Tuning a nanobody against a Streptomyces protein

The target is a peptidase C-terminal archaeal/bacterial domain-containing protein from an unclassified Streptomyces, possibly just one domain of it: MALVGTGRVWPGRSDYYDVVLRAYVTYSIYVLPERSSVDFDVRVYDENDNLVAWDLAPDSDAACTVTPRWTGNFRIFVDSARGVGNYTISIQP

The starting binder is a 122-residue nanobody: QVQLQESGGGLVQAGGSLRLSCAASGTTSNIEATGWYRQAPGKEREFVATIIRGGGTQYADSVKGRFTISRDNAKNTVYLQMNSLKPEDTAVYYCAVRLFGGRDSTEYYLYWGQGTQVTVSS

The predicted pose of the binder on its target:
């Protein structure tokens, strides 16, 4: 899996990434902060504003999986529940 | 703006049950997730449970099988049913809401309640 992006988030300000995901493929999405002292979340929306995957637990790394029911555009958000920092985001496969 | 009002805390014997309530008021239509957190004296605040708009839930391992989070949309209230309580569950319990603007907004808001004390005696 290729790296999807990098960014920087803080409480009150999120990043997002638009990706095309294929139907019936299970994707793993990983958000890896530069340091463990932050608490970043991940959220995934389909084209119809439905929240279809998420990780809101308070550890510093965030990960979730999504298996789309159709091939289409999905929006992945990276949020900060606590702290300011840089991160990398990747998706597999 | 969202205001949260927690209730239902108190003193209970080990093995007992309590139900906490978190009533939200104000601009509640954008609440995407409501969670419960707890903080024991001398410890960091820890995650307990969350429920998202669509009904999905997430629990800390330490409470799985004992606590159930649920939501009454008509009352804008989220509940935490706590069963089989143990002395280590003693803490101030806080509810918190996350407001996302859906897929079209990068704004992210986190609002906290004032907390309610839960004390489990042995």
């Amino acid at each position: 899996m290729a790296l999807v992006g990098t960014g920087r988030v803080w409480p009150g300000r999120s990043d997002y990434y638009d990706v095309v995901l294929r139907a019936y493929v299970t994707y793993s999405i990983y958000v890896l902060p530069e340091r463990s002292s932050v608490d970043f979340d991940v959220r995934v929306y389909d084209e119809n504003d439905n929240l279809v995957a998420w990780d809101l637990a308070p550890d510093s790394d965030a990960a979730c999986t999504v298996t789309p029911r159709w091939t289409g555009n999905f929006r992945i958000f990276v949020d900060s529940a606590r702290g300011v920092g840089n991160y990398t985001i990747s998706i597999q496969p | 703006q969202v205001q949260l009002q927690e209730s239902g805390g108190g003193l209970v014997q080990a093995g007992g049950s309590l139900r906490l309530s978190c009533a939200a008021s104000g601009t509640t239509s954008n609440i995407e997730a409501t969670g419960w957190y707890r903080q024991a004296p001398g410890k960091e605040r820890e995650f307990v449970a969350t429920i998202i708009r669509g009904g999905g839930t997430q629990y800390a391992d330490s409470v799985k099988g004992r606590f159930t989070i649920s939501r009454d949309n008509a009352k804008n209230t989220v509940y935490l049913q706590m069963n089989s309580l143990k002395p280590e569950d003693t803490a101030v319990y806080y509810c918190a809401v996350r407001l996302f603007g859906g897929r079209d907004s990068t704004e992210y808001y986190l609002y906290w309640g004032q907390g309610t004390q839960v004390t489990v005696s042995s």

The site spans strands and loops of the target. Asp41, Arg43 and Tyr45 offer charged and aromatic side chains, Leu51, Trp54 and Leu56 provide hydrophobic surface, and the loop around Gly12 and Ser14 offers backbone hydrogen bonds. The nanobody engages the site mainly through its third binding loop, CDR3, helped by CDR2 and the framework. Numbering is sequential along each chain and follows no antibody scheme.

All structures and binding changes here are computed predictions, not lab measurements. Each candidate is compared with the parent sequence, the best design up to that point.

What effect does G102P/D104G have on binding? Very unfavourable, by prediction. Both CDR3 residues only graze the target in the parent sequence, and the candidate cannot be placed reliably. Proline restricts the backbone and glycine loosens it, so a changed loop shape may be responsible.

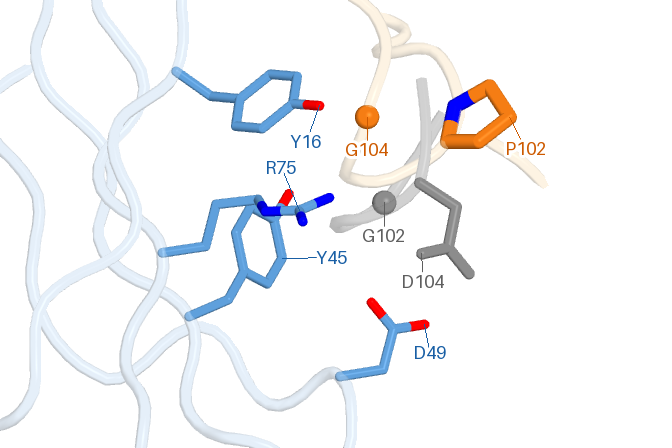
G102P/D104G laid onto the parent pose near target Tyr45, Asp49 and Arg75, with old side chains gray, new ones orange and target residues blue. Only one of the repeated predictions is pictured each time, with dashes for its possible hydrogen bonds; only those that persist from model to model count as bonds in the text.

Would T106R make a stronger or weaker binder? Neither; it is predicted to be comparable and is not kept. In CDR3, Thr106 lies against target Ser14 and Tyr16 and shares a backbone hydrogen bond with Ser14. Arginine keeps that bond and adds a salt bridge to target Asp15, but approaches the positive Arg13, so attraction and repulsion may cancel.

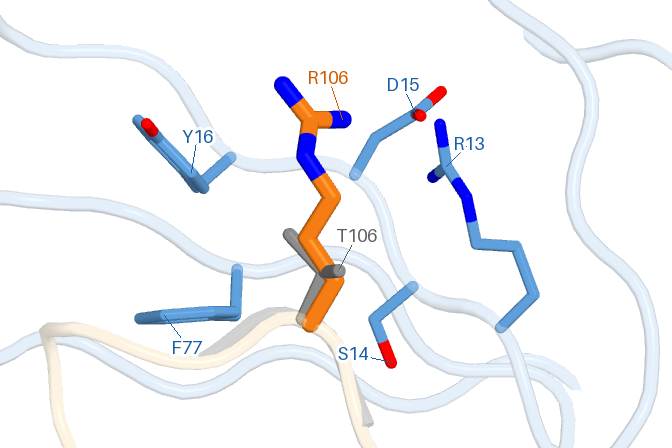
T106R beside target Arg13, Ser14, Asp15 and Tyr16.

Does G102H strengthen or weaken the complex? It strengthens the modelled complex. Where glycine hardly reached the target, this CDR3 histidine rests against target Asp49 and hydrogen bonds to it. The backbone of binder Gly101 also gains a bond to target Arg43. A polar side chain seems to make use of spare room here, and G102H is carried forward.

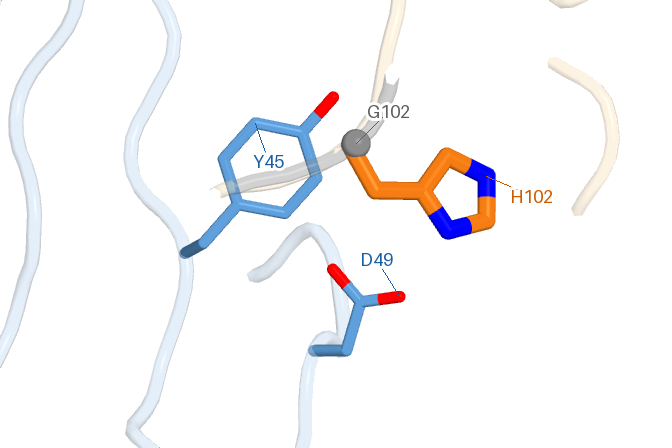
G102H beside target Tyr45 and Asp49.

If you ordered I52L/R98T, should you expect better or worse binding? Far worse, with no dependable predicted complex. Ile52 in CDR2 had leaned on target Trp54, while Arg98 in CDR3 formed a salt bridge with target Asp41 and bonded to the Leu56 backbone. Short, neutral threonine cannot replace that bridge, though either swap could be at fault.

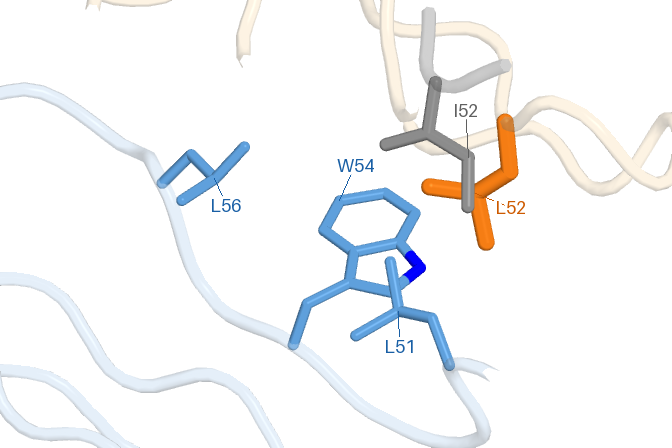
The I52L swap near target Leu51, Trp54 and Leu56.

How does G56L/S105G affect binding? Predicted binding suffers badly. Gly56 in CDR2 only brushes target Trp54, as Ser105 in CDR3 does target Phe77. Such faint contacts do not explain why the candidate finds no convincing position.

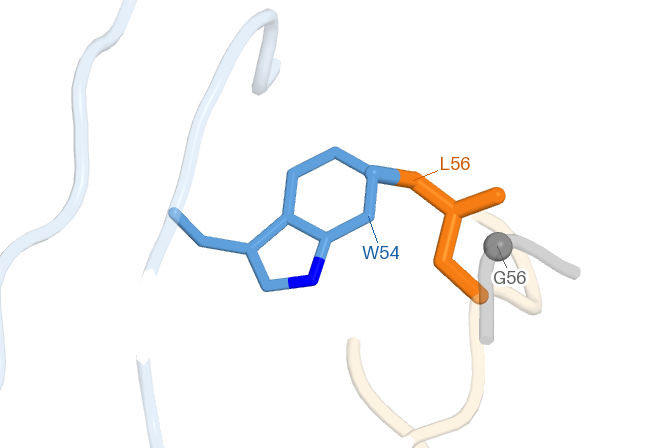
The G56L swap beside target Trp54.

Would you call T106Y a stronger or weaker binder? Much weaker, as computed, and its placement is uncertain. Threonine fitted against target Ser14 and Tyr16. Since long, flexible arginine was tolerated here, the trouble may be tyrosine's rigid ring more than size alone.

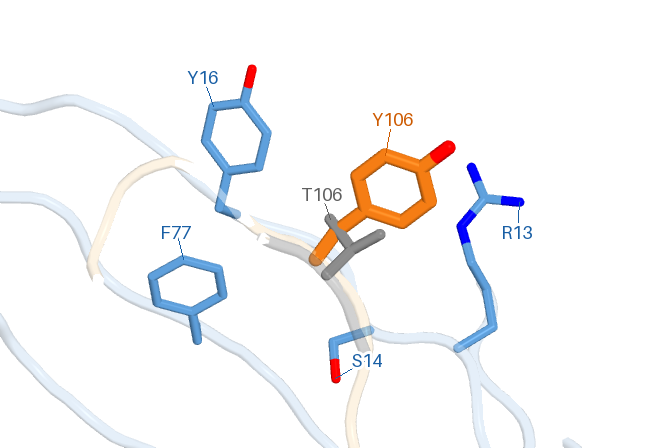
T106Y near target Arg13, Ser14 and Tyr16.

Does F100L/T106G strengthen or weaken the complex? It greatly weakens it in the prediction, leaving no clear binding arrangement. These CDR3 swaps remove the ring that lay against target Arg43 and the side chain beside target Ser14 and Tyr16. Glycine might also loosen the backbone pairing with Ser14, but the two effects cannot be separated.

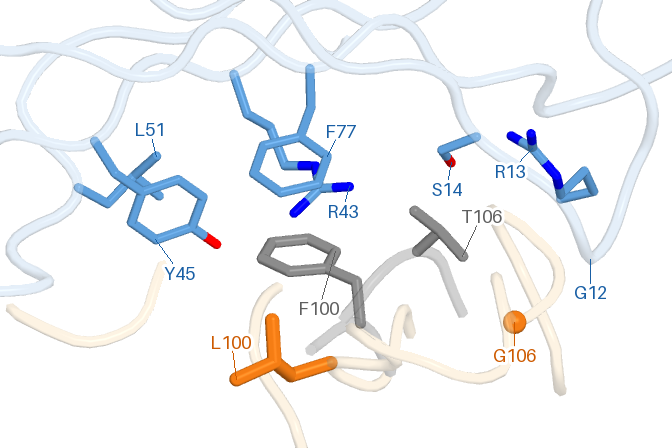
F100L/T106G laid onto the parent pose near target Ser14, Arg43 and Tyr45.

With binder His102 now in place, does T106R bind better or worse than the parent sequence? Neither; the prediction is about the same, and threonine stays. Arginine again keeps the backbone bond to target Ser14 and pairs with Asp15, a gain probably offset by the nearby charge of Arg13.

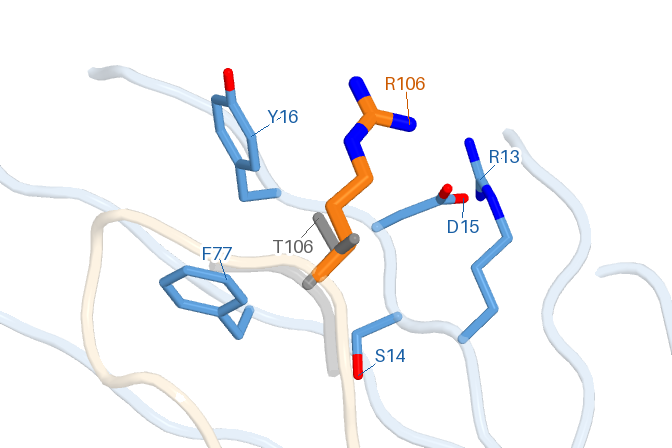
T106R with target Arg13, Ser14, Asp15 and Tyr16.

What does G101A/R103M do to binding? Modelled binding falls sharply, and no trustworthy pose emerges. In CDR3, the Gly101 backbone had bonded to target Arg43 and Tyr45, while Arg103 lay along target Tyr45, Asp49 and Arg75 and bonded to the Asp46 backbone. Methionine lacks arginine's hydrogen-bonding tip, and alanine may crowd or strain the loop.

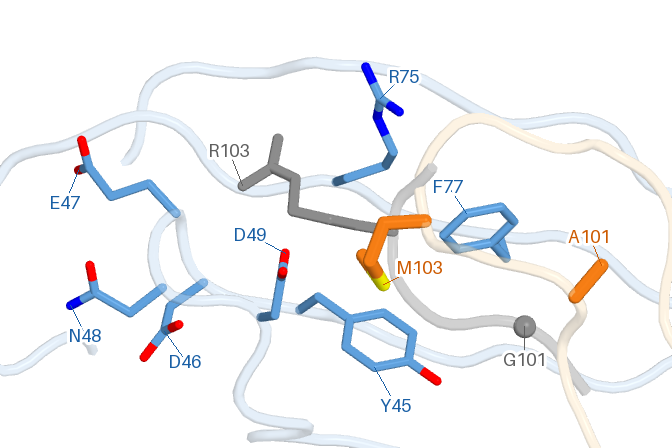
G101A/R103M near target Tyr45, Asp46, Asp49 and Arg75.

Would R98M/Y108H give a stronger or weaker binder? Far weaker, by prediction, with no settled position on the target. Both original CDR3 residues engage target Asp41, Arg98 by a salt bridge and Tyr108 by a hydrogen bond. Methionine has no charge and histidine has less reach, so the aspartate plausibly loses both partners.

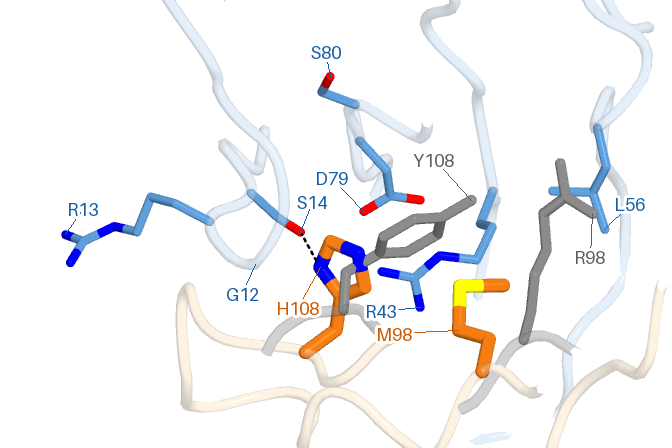
R98M/Y108H near target Gly12, Leu56, Asp79 and Ser80.

Does I52V/F100T strengthen or weaken the complex? It strengthens the predicted complex, and both swaps are kept. Binder Val52 touches target Leu51 as well as Trp54, and Thr100 retains phenylalanine's contact with target Arg43. Binder Glu32 in CDR1 gains a hydrogen bond to target Tyr45, and Arg53 in CDR2 gains one to the target Asp49 backbone, although the bonds that arrived with G102H disappear. Smaller side chains may let the other loops settle closer, but neither swap can take sole credit.

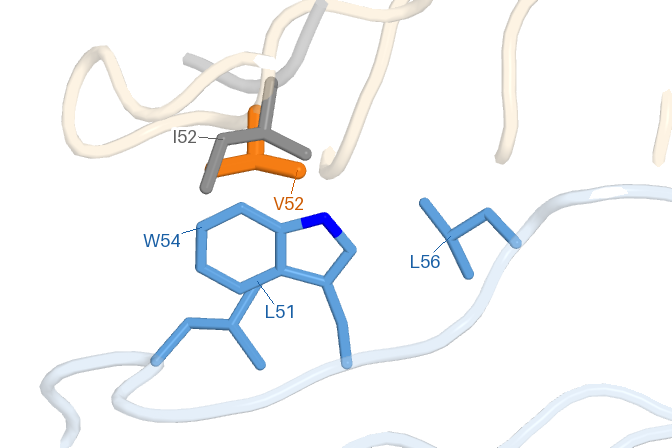
The I52V swap near target Leu51, Trp54 and Leu56.

Suppose you are weighing an order for V52I/L110V: does it bind better or worse? Better; predicted binding improves, and this becomes the parent sequence. The restored Ile52 still meets target Leu51 and Trp54, while Val110 in CDR3 nestles against target Ala81, which leucine only skimmed. In the framework, Tyr37 gains a bond to the target Leu56 backbone, while Gln58 in CDR2 loses its bonds to target Asp55 and Leu56. The closer fit at Ala81 may help, though it is not tested alone.

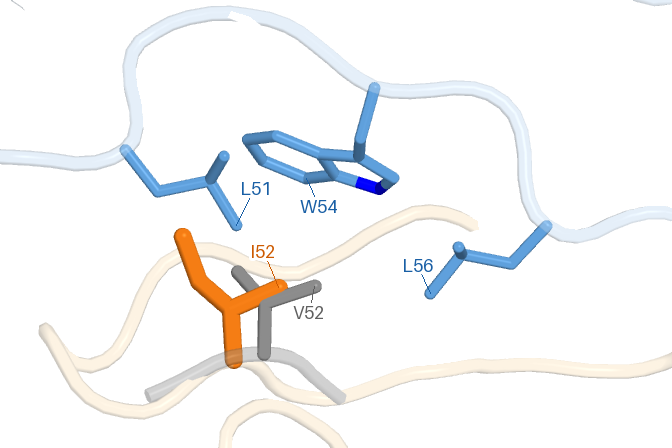
The V52I swap near target Leu51, Trp54 and Leu56.

How would you characterise the effect of R98E/Y108G? Strongly unfavourable in the prediction, which yields no reliable complex. Glutamate puts a negative charge where arginine paired with target Asp41, probably causing repulsion. Glycine removes the ring that covered target Asp41, Arg43, Asp79 and Ser80.

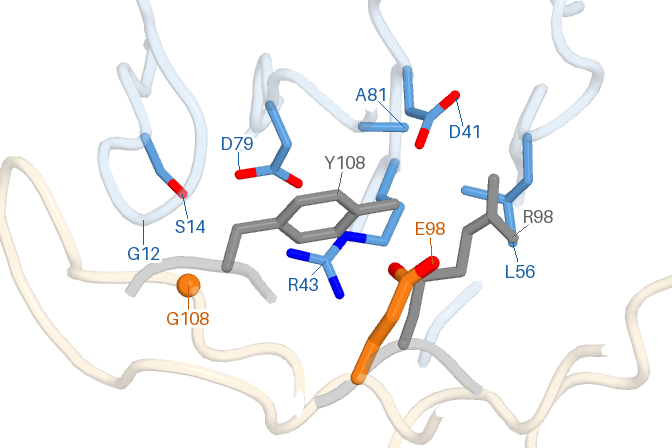
R98E/Y108G near target Asp41, Arg43, Leu56 and Asp79.

If E32T/Y108H were made, would the binder be stronger or weaker? It is expected to be much weaker, with its pose in doubt. Binder Glu32 had hydrogen bonded to target Tyr45, and binder Tyr108 to target Asp41. Both replacements are shorter and may fail to span those gaps.

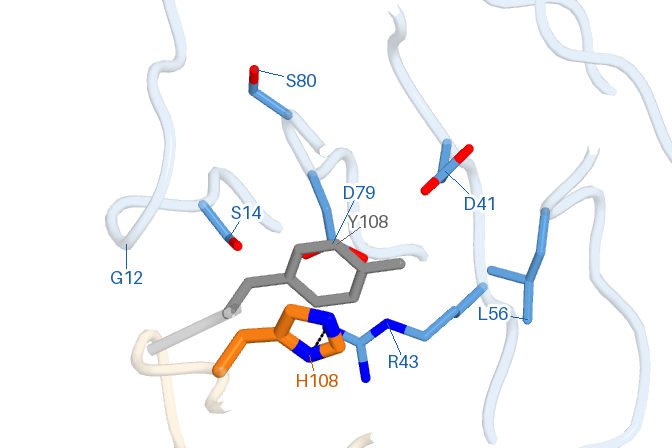
The Y108H swap near target Asp41, Arg43 and Asp79.

Does I52L/H102G strengthen or weaken the complex? It weakens the modelled complex severely. Binder Leu52 keeps target Leu51 but trades Trp54 for the target's own Val52, and binder Gln58 also stops leaning on Trp54. Glycine gives up histidine's snug contact with target Tyr45. Poorer packing against these two aromatic rings is a plausible cause.

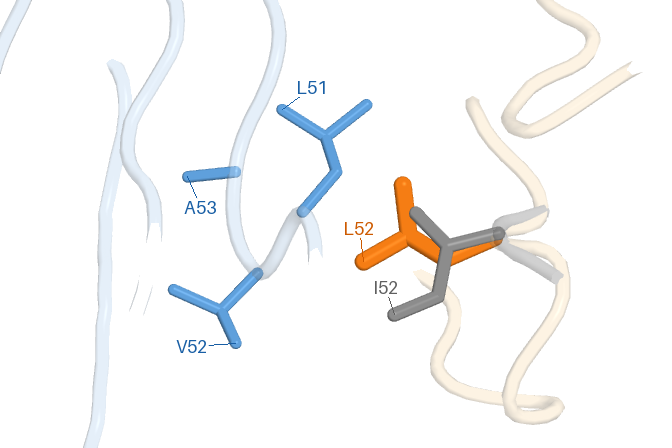
The I52L swap near target Leu51, Val52 and Ala53, with the old binder laid onto the new pose.

Would an order of T100F/H102P get you better or worse binding? Far worse, by prediction. Phe100 touches target Leu51 in addition to Arg43, but binder Glu32 loses its hold on target Tyr45 and Leu51, and Pro102 scarcely reaches the Tyr45 that histidine lay against. The larger ring may displace Glu32, and proline may distort the loop.

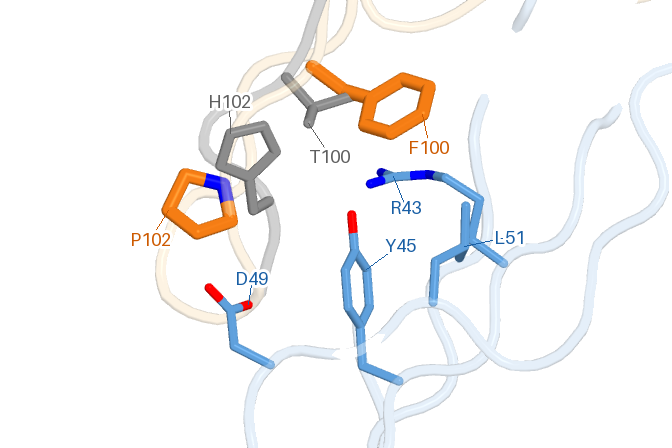
T100F/H102P near target Arg43, Tyr45, Asp49 and Leu51.

What is the effect of R53Y/H102P? Computed binding suffers heavily, and the candidate has no well-defined placement. Tyrosine cannot reproduce the salt bridge from binder Arg53 to target Asp49, and proline removes the histidine beside target Tyr45. Every candidate with Pro102 has fared poorly, though always alongside another swap.

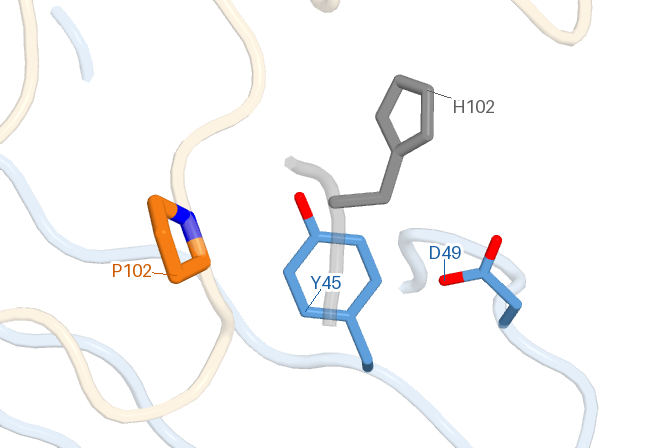
The H102P swap laid onto the parent pose near target Tyr45 and Asp49.

Is Y108Q/Y109T a stronger or weaker binder? Far weaker in the prediction, with no credible bound arrangement. In CDR3, Tyr108 had paired its backbone with target Gly12 and bonded to Asp41, while Tyr109 rested on that same glycine. The replacements can hydrogen bond but lack the broad, flat rings that this patch seems to favour.

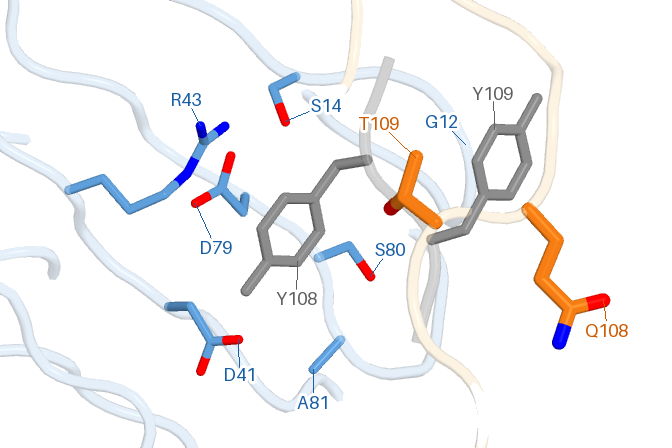
Y108Q/Y109T laid onto the parent pose near target Gly12, Asp41, Asp79 and Ser80.

Does Q58N strengthen or weaken the complex? It weakens the predicted complex greatly. Binder Gln58 lay against target Trp54 and hydrogen bonded to it. Asparagine bonds instead to target Thr65 in a shifted pose, which also brings binder Glu44 near the similarly charged target Asp59. The amide is unchanged, so reach appears to be what matters.

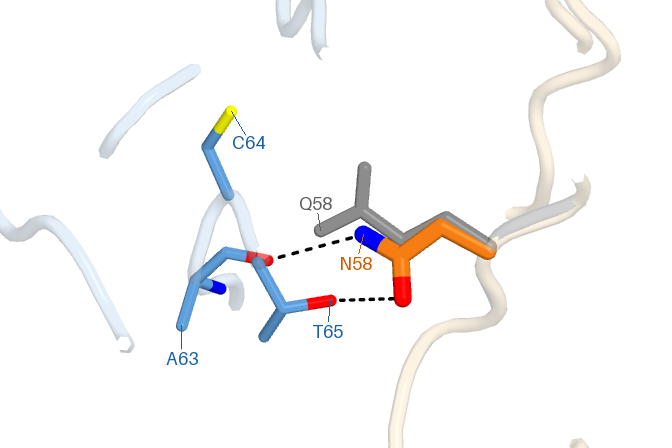
Q58N near target Ala63, Cys64 and Thr65, with the old binder laid onto the new pose.

The best design overall carries F100T/G102H/L110V, with position 52 back to isoleucine. Its interface is modelled confidently, and it is predicted to bind far better than the start: QVQLQESGGGLVQAGGSLRLSCAASGTTSNIEATGWYRQAPGKEREFVATIIRGGGTQYADSVKGRFTISRDNAKNTVYLQMNSLKPEDTAVYYCAVRLTGHRDSTEYYVYWGQGTQVTVSS

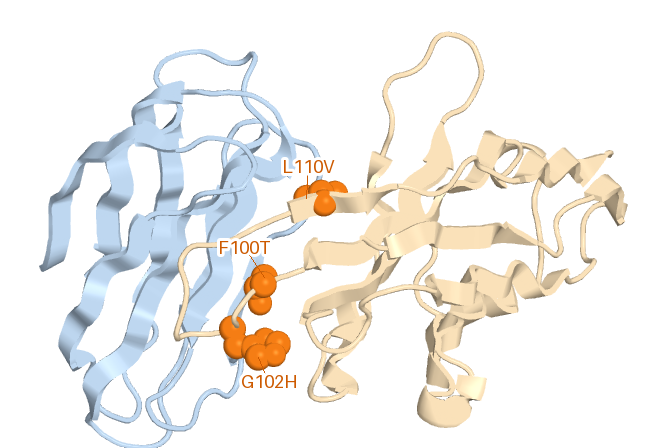
The final complex, with the target pale blue, the binder pale orange and the F100T/G102H/L110V side chains as orange spheres.

The predictions favour a binder that meets the target's aspartates with long, complementary side chains: Arg98 and Tyr108 for target Asp41, and Arg53 for target Asp49. Binder Glu32, His102 and Arg103 gather around target Tyr45, while branched Ile52 and full-length Gln58 cover target Trp54. Binder Thr106 and Tyr108 pair their backbones with target Ser14 and Gly12, and compact residues at binder positions 100 and 110 appear to suit target Arg43 and Ala81.

Single swaps give the clearest advice for the binder: prefer histidine to glycine at 102, avoid tyrosine at 106 and asparagine at 58, and expect little from arginine at 106. Paired swaps suggest, less directly, avoiding leucine at 52, proline at 102, and any loss of the charge at 98 or the tyrosine at 108.